Engineer: The target is a cold-shock domain-containing protein from Ignavibacteria.

Target sequence: MEPLDFCRVKKIDTKGFGFLKSLHYPSDIFFHFSQIKKEEFREKLNDMKRGEFFLFFISKQQKDGRRKVAELYYSLDTVPGEYLQPFAERILAEFESGKTNIFDLIFVFNEFRRINFLTEELLTKILSSKRIAALPTTILPHLTANEIPLFKSILHFDELKTRPFWYDDFNN

Starting minibinder: SKEKIKKAFDELWKLVEKFSKSSPDIKRIYDNYDFFKKQFDEALAENDRYKLIDLLRILVEALKSKPKHAKTFKKKADAVDDL

Structure prediction before any mutation:
């Protein structure tokens, strides 16, 4: 089974194709924009203007050795469920190694919540990340009121000896 | 390179200063220069490339909250991700 992949799309080439970075493979993945359905394309162009054009995809190796996008998913709710747990494990591992930027992780976090995949275990793993804990202001606006006590516990918030600049953000 | 990353921080900080007068979120970052500068200088000394990129990205994301400049700051975000 080919693994689920994920990439931010930053630019459309004048020829209508491009290459996607992969969580799994060192070589970039060939992608042609004609693979996007016509009704979705306009929305994806608007997302790109805001830096929010993301694709979830499956790739396959071709006879010439090049890896090409074989399946596209515009959101996680259309991805077969068997891919979701391995994908969550992979993106957390890539994030902990420093390869996934924090804002791409937050996008995926919001997708997990939207599709009801954000279990208490997964939430705890994300909030326990050293990168997230070092800069709580990045994810804090994306947490519900019920999730704040968990994050405070992970940060040892009530035991902080000096007040970091983000301290009062937990009261808003 | 370290020189490009240092230049990116200085350029972004000038923008943080400029827009701090019209945005409370940006002003809070501006008022905490010592924190961000210390974190940045420590990451430089340790050659922690990804922490440097994370710090620069945080500045860009705050600046993107200004809708009339969103396209410009999207370009800066993309450039930071490529450092």
């Amino acid at each position: 089974m080919e693994p689920l992949d994920f990439c931010r799309v930053k630019k459309i080439d004048t020829k209508g194709f491009g290459f996607l970075k992969s969580l799994h493979y060192p070589s970039d993945i060939f992608f042609h924009f004609s693979q996007i359905k016509k009704e979705e394309f306009r929305e994806k162009l608007n997302d790109m203007k805001r830096g929010e054009f993301f694709l979830f995809f499956i790739s396959k190796q071709q006879k010439d050795g090049r890896r090409k996008v074989a399946e596209l998913y515009y959101s996680l709710d259309t991805v077969p469920g068997e891919y979701l747990q391995p994908f969550a494990e992979r993106i957390l591992a890539e994030f902990e190694s420093g390869k996934t930027n924090i804002f791409d992780l937050i996008f995926v976090f919001n997708e997990f919540r939207r599709i009801n995949f954000l279990t208490e275990e997964l939430l705890t793993k994300i909030l326990s990340s050293k990168r997230i804990a070092a800069l709580p202001t990045t994810i804090l606006p994306h947490l519900t009121a019920n999730e704040i006590p968990l994050f405070k516990s992970i940060l040892h918030f009530d035991e902080l000896k000096t007040r970091p600049f983000w301290y009062d953000d937990f009261n808003n | 390179s370290k020189e490009k990353i240092k230049k990116a921080f200085d350029e972004l900080w000038k923008l943080v200063e400029k827009f701090s007068k019209s945005s409370p979120d940006i002003k809070r970052i501006y008022d905490n220069y010592d924190f961000f500068k210390k974190q940045f200088d420590e990451a430089l000394a340790e050659n922690d490339r990804y922490k440097l990129i994370d710090l620069l990205r945080i500045l860009v994301e705050a600046l993107k909250s200004k809708p009339k400049h969103a396209k410009t700051f999207k370009k800066k975000a993309d450039a930071v991700d490529d450092l």

Analyst: All structures and effects on binding here are computed predictions, not laboratory measurements.

Engineer: If the binder took aspartate 54 to glutamate and lysine 74 to arginine, would binding suffer?

Analyst: Yes, predicted binding would suffer. Asp54, in the binder's fourth helix, forms a salt bridge with target Arg131, while Lys74, in the fifth, hydrogen-bonds to the backbone of target Lys10. The variant has no reliable pose despite keeping both charges, so side-chain length or shape may matter.

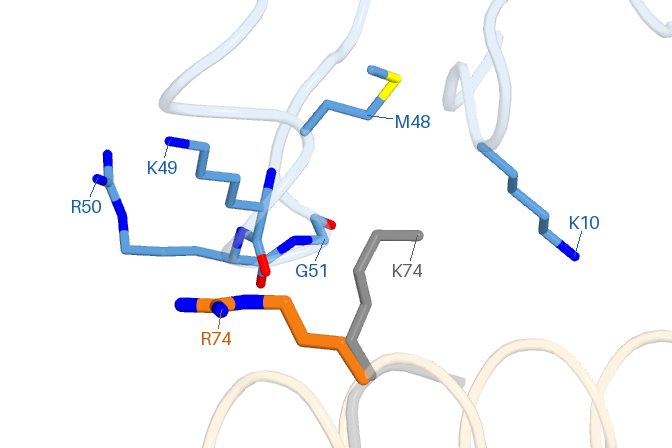
Lysine 74 to arginine, overlaid on the earlier pose near target Lys10 and Gly51, with the old side chain gray, the new orange and target residues blue. Dashes in these pictures mark polar contacts in a single prediction; the text follows the consensus of the predictions, so the two can differ.

Engineer: I need to at least match the best design so far. Does asparagine 32 to methionine with phenylalanine 36 to proline clear that bar?

Analyst: No, it is predicted to fall far short. Binder Asn32, in a loop, and Phe36, in the third helix, both rest against target Phe165. The new placement is uncertain, but proline removes an aromatic ring and may disrupt the helix.

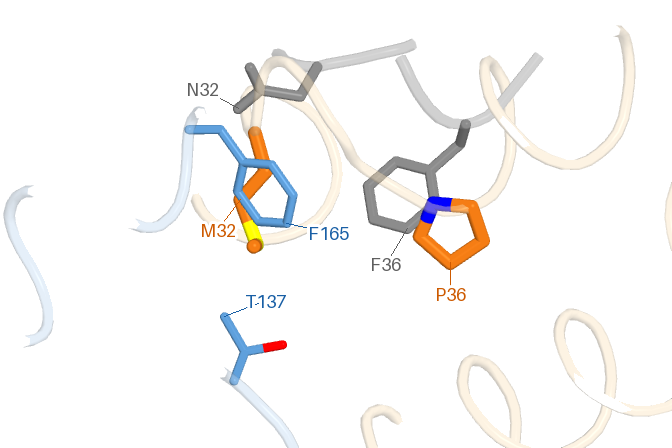
Asparagine 32 to methionine and phenylalanine 36 to proline, overlaid on the earlier pose near target Phe165.

Engineer: Does binding survive asparagine 32 to glycine and aspartate 78 to glutamate intact?

Analyst: No, it weakens in the prediction. Glycine removes the side chain that meets target Phe165, and glutamate lengthens the one lying against target Lys10. Without a dependable pose, the cause stays open.

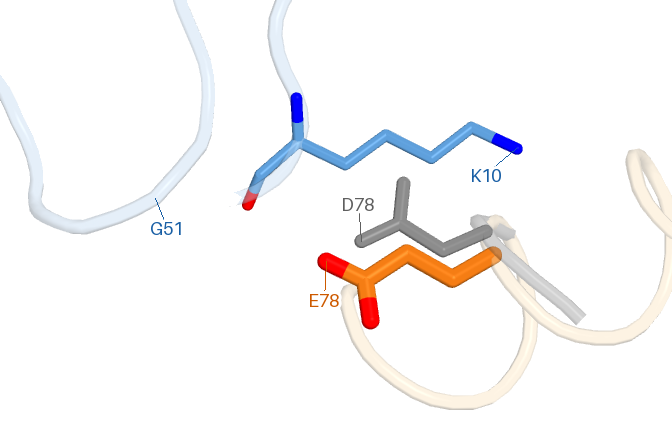
Aspartate 78 to glutamate, with target Lys10 and Gly51.

Engineer: Can you tell me whether aspartate 78 to glutamate with aspartate 81 to tyrosine improves affinity?

Analyst: No, predicted affinity drops. Both binder aspartates meet target Lys10, Asp81 through a salt bridge. Tyrosine cannot supply that charge, a possible cost, though the new contacts are unresolved.

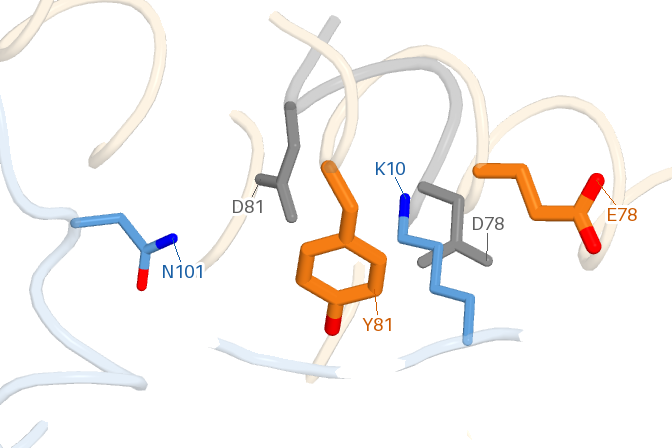
Aspartate 78 to glutamate and aspartate 81 to tyrosine, with target Lys10 and Asn101.

Engineer: Would asparagine 32 to tyrosine and aspartate 54 to tyrosine hurt binding?

Analyst: Yes, binding is expected to suffer. Bulky rings replace a small contact with target Phe165 and the acid paired with target Arg131. Either might fit poorly, and no clear pose emerges.

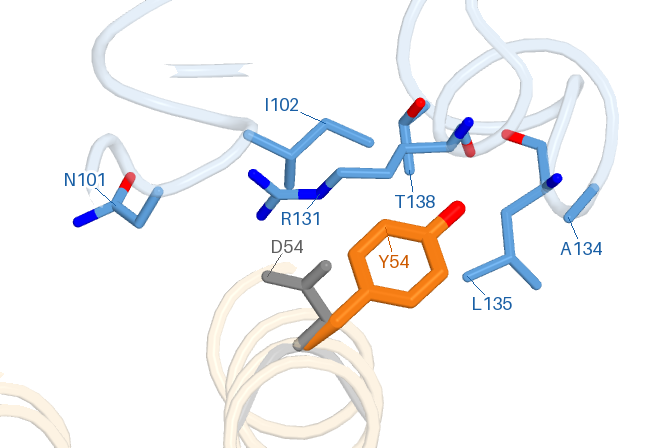
Aspartate 54 to tyrosine, overlaid on the earlier pose near target Ile102 and Arg131.

Engineer: Does arginine 28 to leucine with aspartate 81 to leucine at least equal the best design so far?

Analyst: No, it falls well short in the prediction. Arg28, in the binder's second helix, pairs with target Asp169, and binder Asp81 with target Lys10. Leucine can form neither salt bridge, which may be why the variant finds no convincing position.

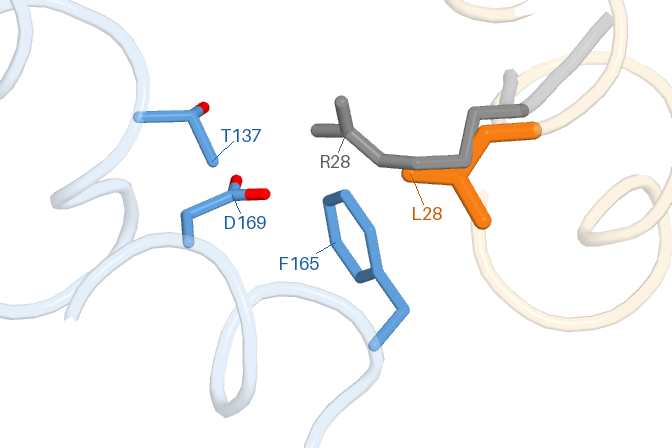
Arginine 28 to leucine, overlaid on the earlier pose near target Phe165 and Asp169.

Engineer: Does binding withstand aspartate 54 to phenylalanine and glutamate 61 to tryptophan?

Analyst: No, predicted binding weakens sharply. The charge facing target Arg131 disappears, and a large ring replaces binder Glu61, which lies against target Phe103 from the fourth helix. Aromatic rings can stack, but no trustworthy pose supports that here.

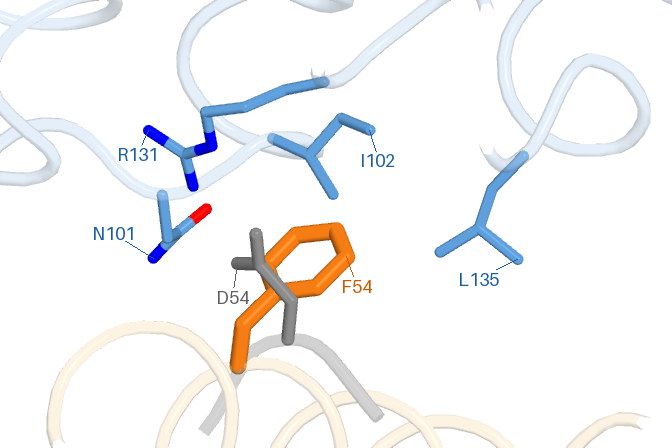
Aspartate 54 to phenylalanine, overlaid on the earlier pose near target Ile102 and Arg131.

Engineer: Does aspartate 54 to leucine with aspartate 78 to asparagine raise affinity?

Analyst: No, computed affinity drops steeply. The binder loses acids beside target Arg131 and Lys10. The pose is uncertain, but with sizes roughly preserved, lost charge is a plausible cause.

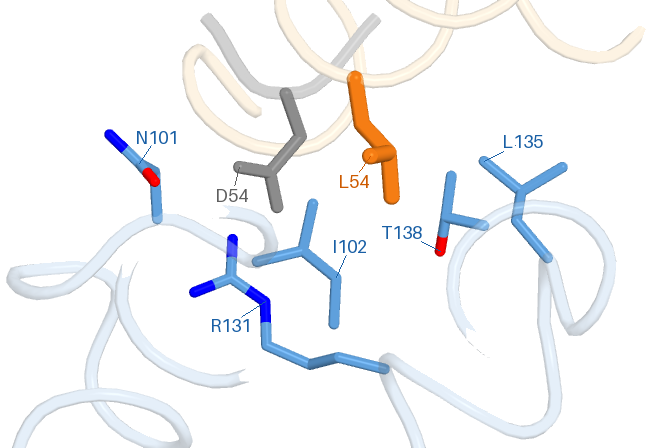
Aspartate 54 to leucine, with target Ile102, Arg131 and Leu135.

Engineer: With glutamate 61 to phenylalanine and lysine 64 to isoleucine, would binding suffer?

Analyst: Yes, the prediction is weaker binding. Binder Glu61 meets target Phe103, while binder Lys64 only grazes target Arg50. Making both hydrophobic yields no reliable pose, and the old contacts don't explain why.

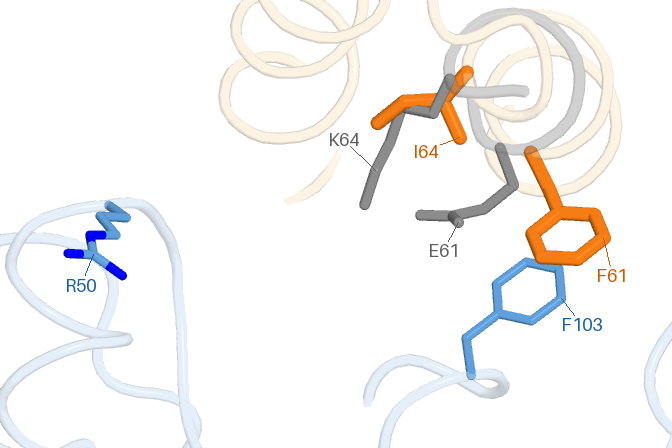
Glutamate 61 to phenylalanine and lysine 64 to isoleucine, with target Arg50 and Phe103.

Engineer: Is phenylalanine 35 to histidine with tyrosine 50 to arginine as good as the best design so far?

Analyst: No, it is predicted to be far weaker. Binder Phe35 nestles against target Leu135 and Phe165, and binder Tyr50 against target Gly98. The new contacts are unknown, but polar histidine may suit that hydrophobic patch poorly, and arginine adds positive charge near target Lys99.

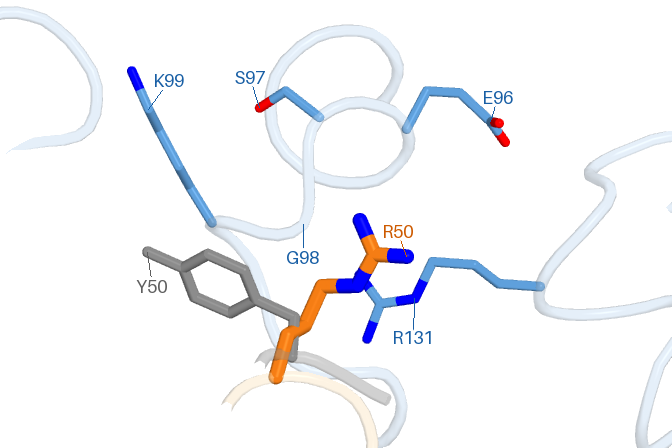
Tyrosine 50 to arginine, with target Ser97, Gly98 and Lys99.

Engineer: Does binding come through phenylalanine 36 to proline and glutamate 61 to aspartate intact?

Analyst: No, modelled binding weakens greatly, with no settled pose. Proline again replaces the ring against target Phe165, and aspartate shortens the reach toward target Phe103. Both proline variants fare very badly, making it a suspect, though it never appears alone.

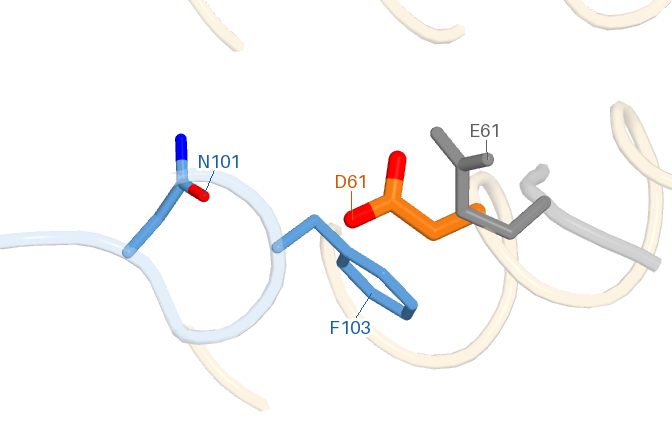
Glutamate 61 to aspartate, overlaid on the earlier pose near target Asn101 and Phe103.

Engineer: Would you tell me whether phenylalanine 36 to asparagine with glutamate 61 to threonine improves affinity?

Analyst: No, expected affinity drops. Shorter polar side chains probably offer less surface to target Phe165 and Phe103, although the variant cannot be placed with confidence.

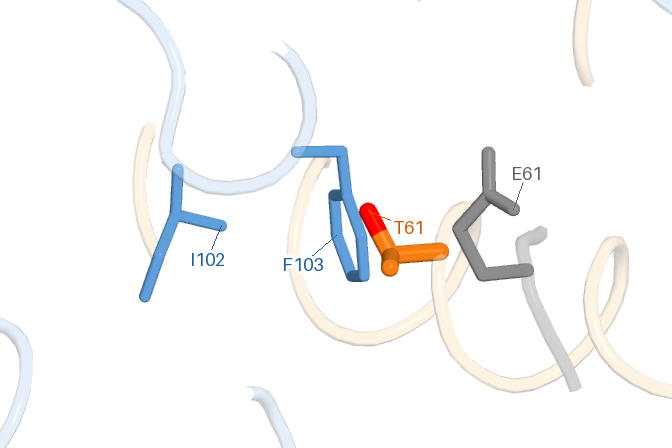
Glutamate 61 to threonine, overlaid on the earlier pose near target Ile102 and Phe103.

Engineer: If we made aspartate 54 to glutamine and glutamate 61 to valine, would binding suffer?

Analyst: Yes, badly, by the prediction. Glutamine lacks the charge for target Arg131, and branched valine, facing target Phe103, is less suited to a helix than glutamate. No firm pose separates these possibilities.

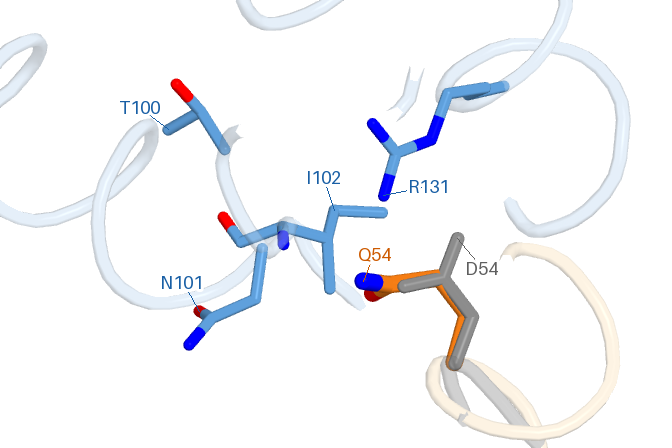
Aspartate 54 to glutamine, overlaid on the earlier pose near target Asn101 and Arg131.

Engineer: Does tyrosine 50 to asparagine with lysine 51 to phenylalanine measure up to the best design so far?

Analyst: Yes, and it is predicted to surpass it by far. In the binder's fourth helix, Tyr50 only leans on target Gly98, whereas Asn50 hydrogen-bonds to the backbone of target Ser97 and Gly98. Binder Lys51 has no consistent partner, but Phe51 settles against target Ala134 and Leu135.

Binder Arg28 also gains packing and a backbone hydrogen bond with target Phe165, and binder Asp48 a salt bridge with target Lys130. An amide for exposed backbone and a ring for a hydrophobic surface both make sense, though their shares cannot be separated. Both substitutions carry forward.

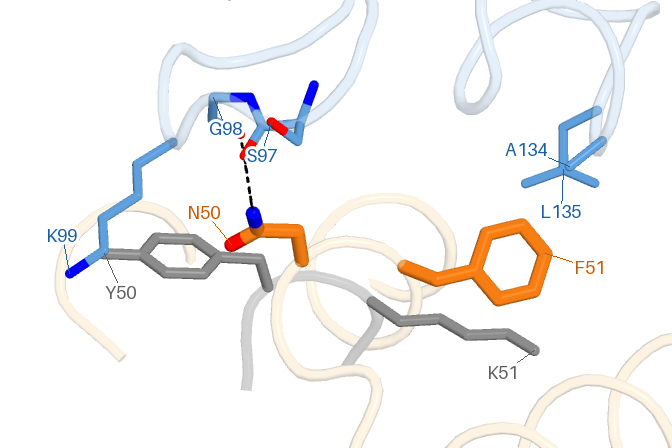
Tyrosine 50 to asparagine and lysine 51 to phenylalanine, with target Ser97, Gly98, Ala134 and Leu135.

Engineer: On that new design, does binding survive serine 22 to aspartate and glutamate 61 to asparagine?

Analyst: No, predicted binding weakens. Binder position 22, in the first helix, has no lasting target contact either way, and Asn61 still meets target Phe103. Elsewhere, binder Lys74 leaves target Gly51 and binder Asp81 loses a salt bridge to target Arg8, though binder Arg57 also escapes that arginine's like charge. These changes give no clear explanation.

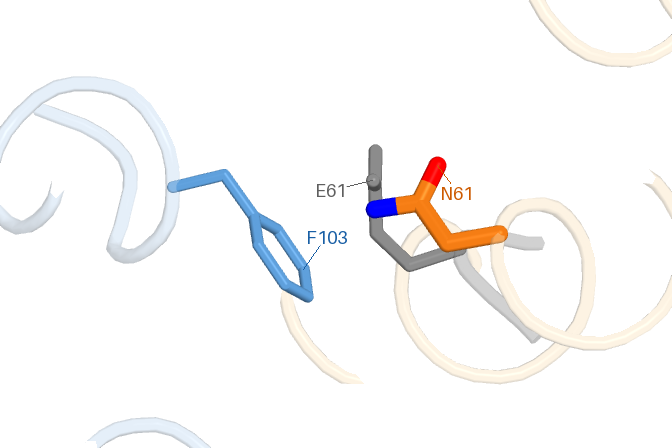
Glutamate 61 to asparagine, with target Phe103.

Engineer: I'd like to know whether phenylalanine 36 to tyrosine with arginine 57 to histidine improves affinity.

Analyst: Yes, predicted affinity improves greatly. Binder Tyr36 keeps a ring against target Phe165. In the binder's fourth helix, Arg57 lies against target Asn101 and Phe103, but close to the positive target Arg8. His57 keeps the packing, adds a hydrogen bond to Asn101 and, being mostly neutral, probably relieves the repulsion. Tyrosine may contribute too.

Binder Lys74 trades target Gly51 for a salt bridge with target Glu52, while binder Ile58 and Asp81 lose target Thr138 and Arg8, respectively. Both substitutions join the best design so far.

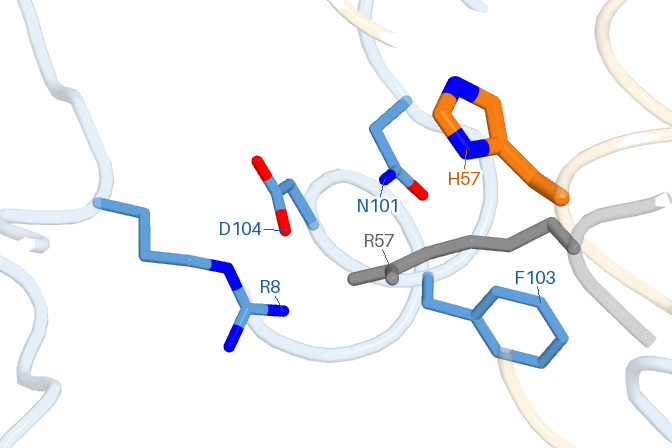
Arginine 57 to histidine, with target Arg8, Asn101 and Phe103.

Engineer: Would adding glutamate 46 to isoleucine and glutamate 61 to asparagine harm binding?

Analyst: No, predicted binding would hold about steady. Glu46, in the binder's third helix, forms a salt bridge with target Lys130, which Ile46 merely brushes. Binder Asn61 keeps the contact with target Phe103. The bridge seems dispensable, perhaps because binder Asp48 also pairs with that lysine. Neither substitution is kept.

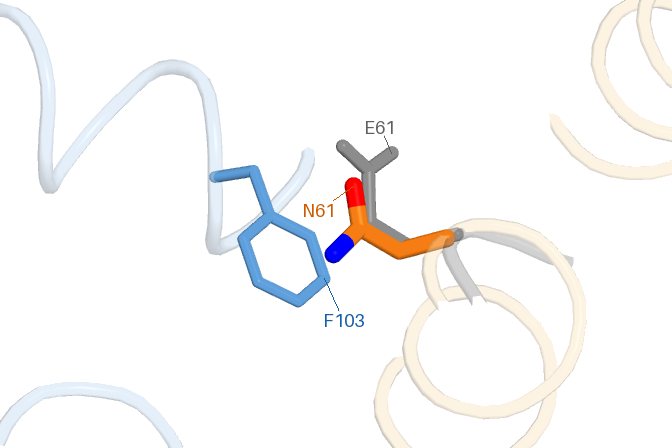
Glutamate 61 to asparagine, with target Phe103.

Engineer: Does phenylalanine 51 to arginine with glutamate 61 to isoleucine hold level with the best design so far?

Analyst: No, it is predicted to fall far short. Binder Phe51 lies against target Arg131, Ala134 and Leu135, whereas Arg51 finds no stable partner. Binder Ile61 still meets target Phe103, but the pose shifts. Binder Asn50 and His57 lose hydrogen bonds to target Ser97 and Asn101, and binder Arg28 loses its packing with target Phe165. Gains elsewhere, including binder Ile58 against target Thr138, evidently don't compensate. Losing the ring is the likelier cause, though isoleucine may share responsibility.

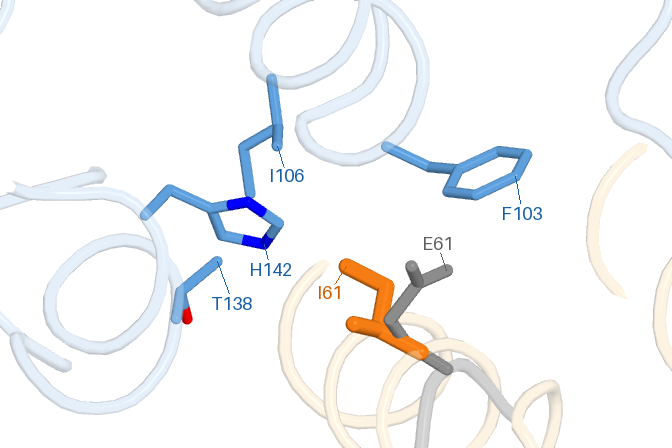
Glutamate 61 to isoleucine, with the old binder overlaid on the new pose near target Phe103, Ile106 and Thr138.

Engineer: Which design comes out best overall?

Analyst: The one combining phenylalanine 36 to tyrosine, tyrosine 50 to asparagine, lysine 51 to phenylalanine and arginine 57 to histidine. Its predicted binding is far better than the starting design's, with a confidently modelled interface.

Final sequence: SKEKIKKAFDELWKLVEKFSKSSPDIKRIYDNYDFYKKQFDEALAENDRNFLIDLLHILVEALKSKPKHAKTFKKKADAVDDL

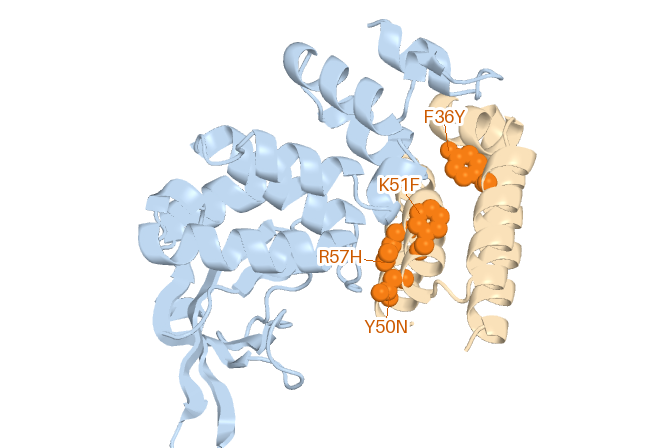
The whole final complex, with the target pale blue, the binder pale orange and side chains that differ from the start as orange spheres.

Engineer: What does this target want from a binder?

Analyst: The predictions favor aromatic rings at binder positions 35, 36 and 51, covering target Phe165, Leu135 and Ala134, with binder Ile58 against target Phe103. They favor hydrogen-bonding side chains at 50 and 57: asparagine for the backbone of target Ser97 and Gly98, histidine for target Asn101. They also favor keeping binder Arg28 opposite target Asp169, Asp54 opposite target Arg131, and Asp78 and Asp81 beside target Lys10.

They disfavor proline at binder position 36, positive charge at 50, 51 or 57, and replacing Asp54, even with glutamate. Nothing tried at 61 gives a predicted gain over glutamate, though asparagine can be tolerated. Since every variant pairs substitutions, these preferences for individual positions remain inferences.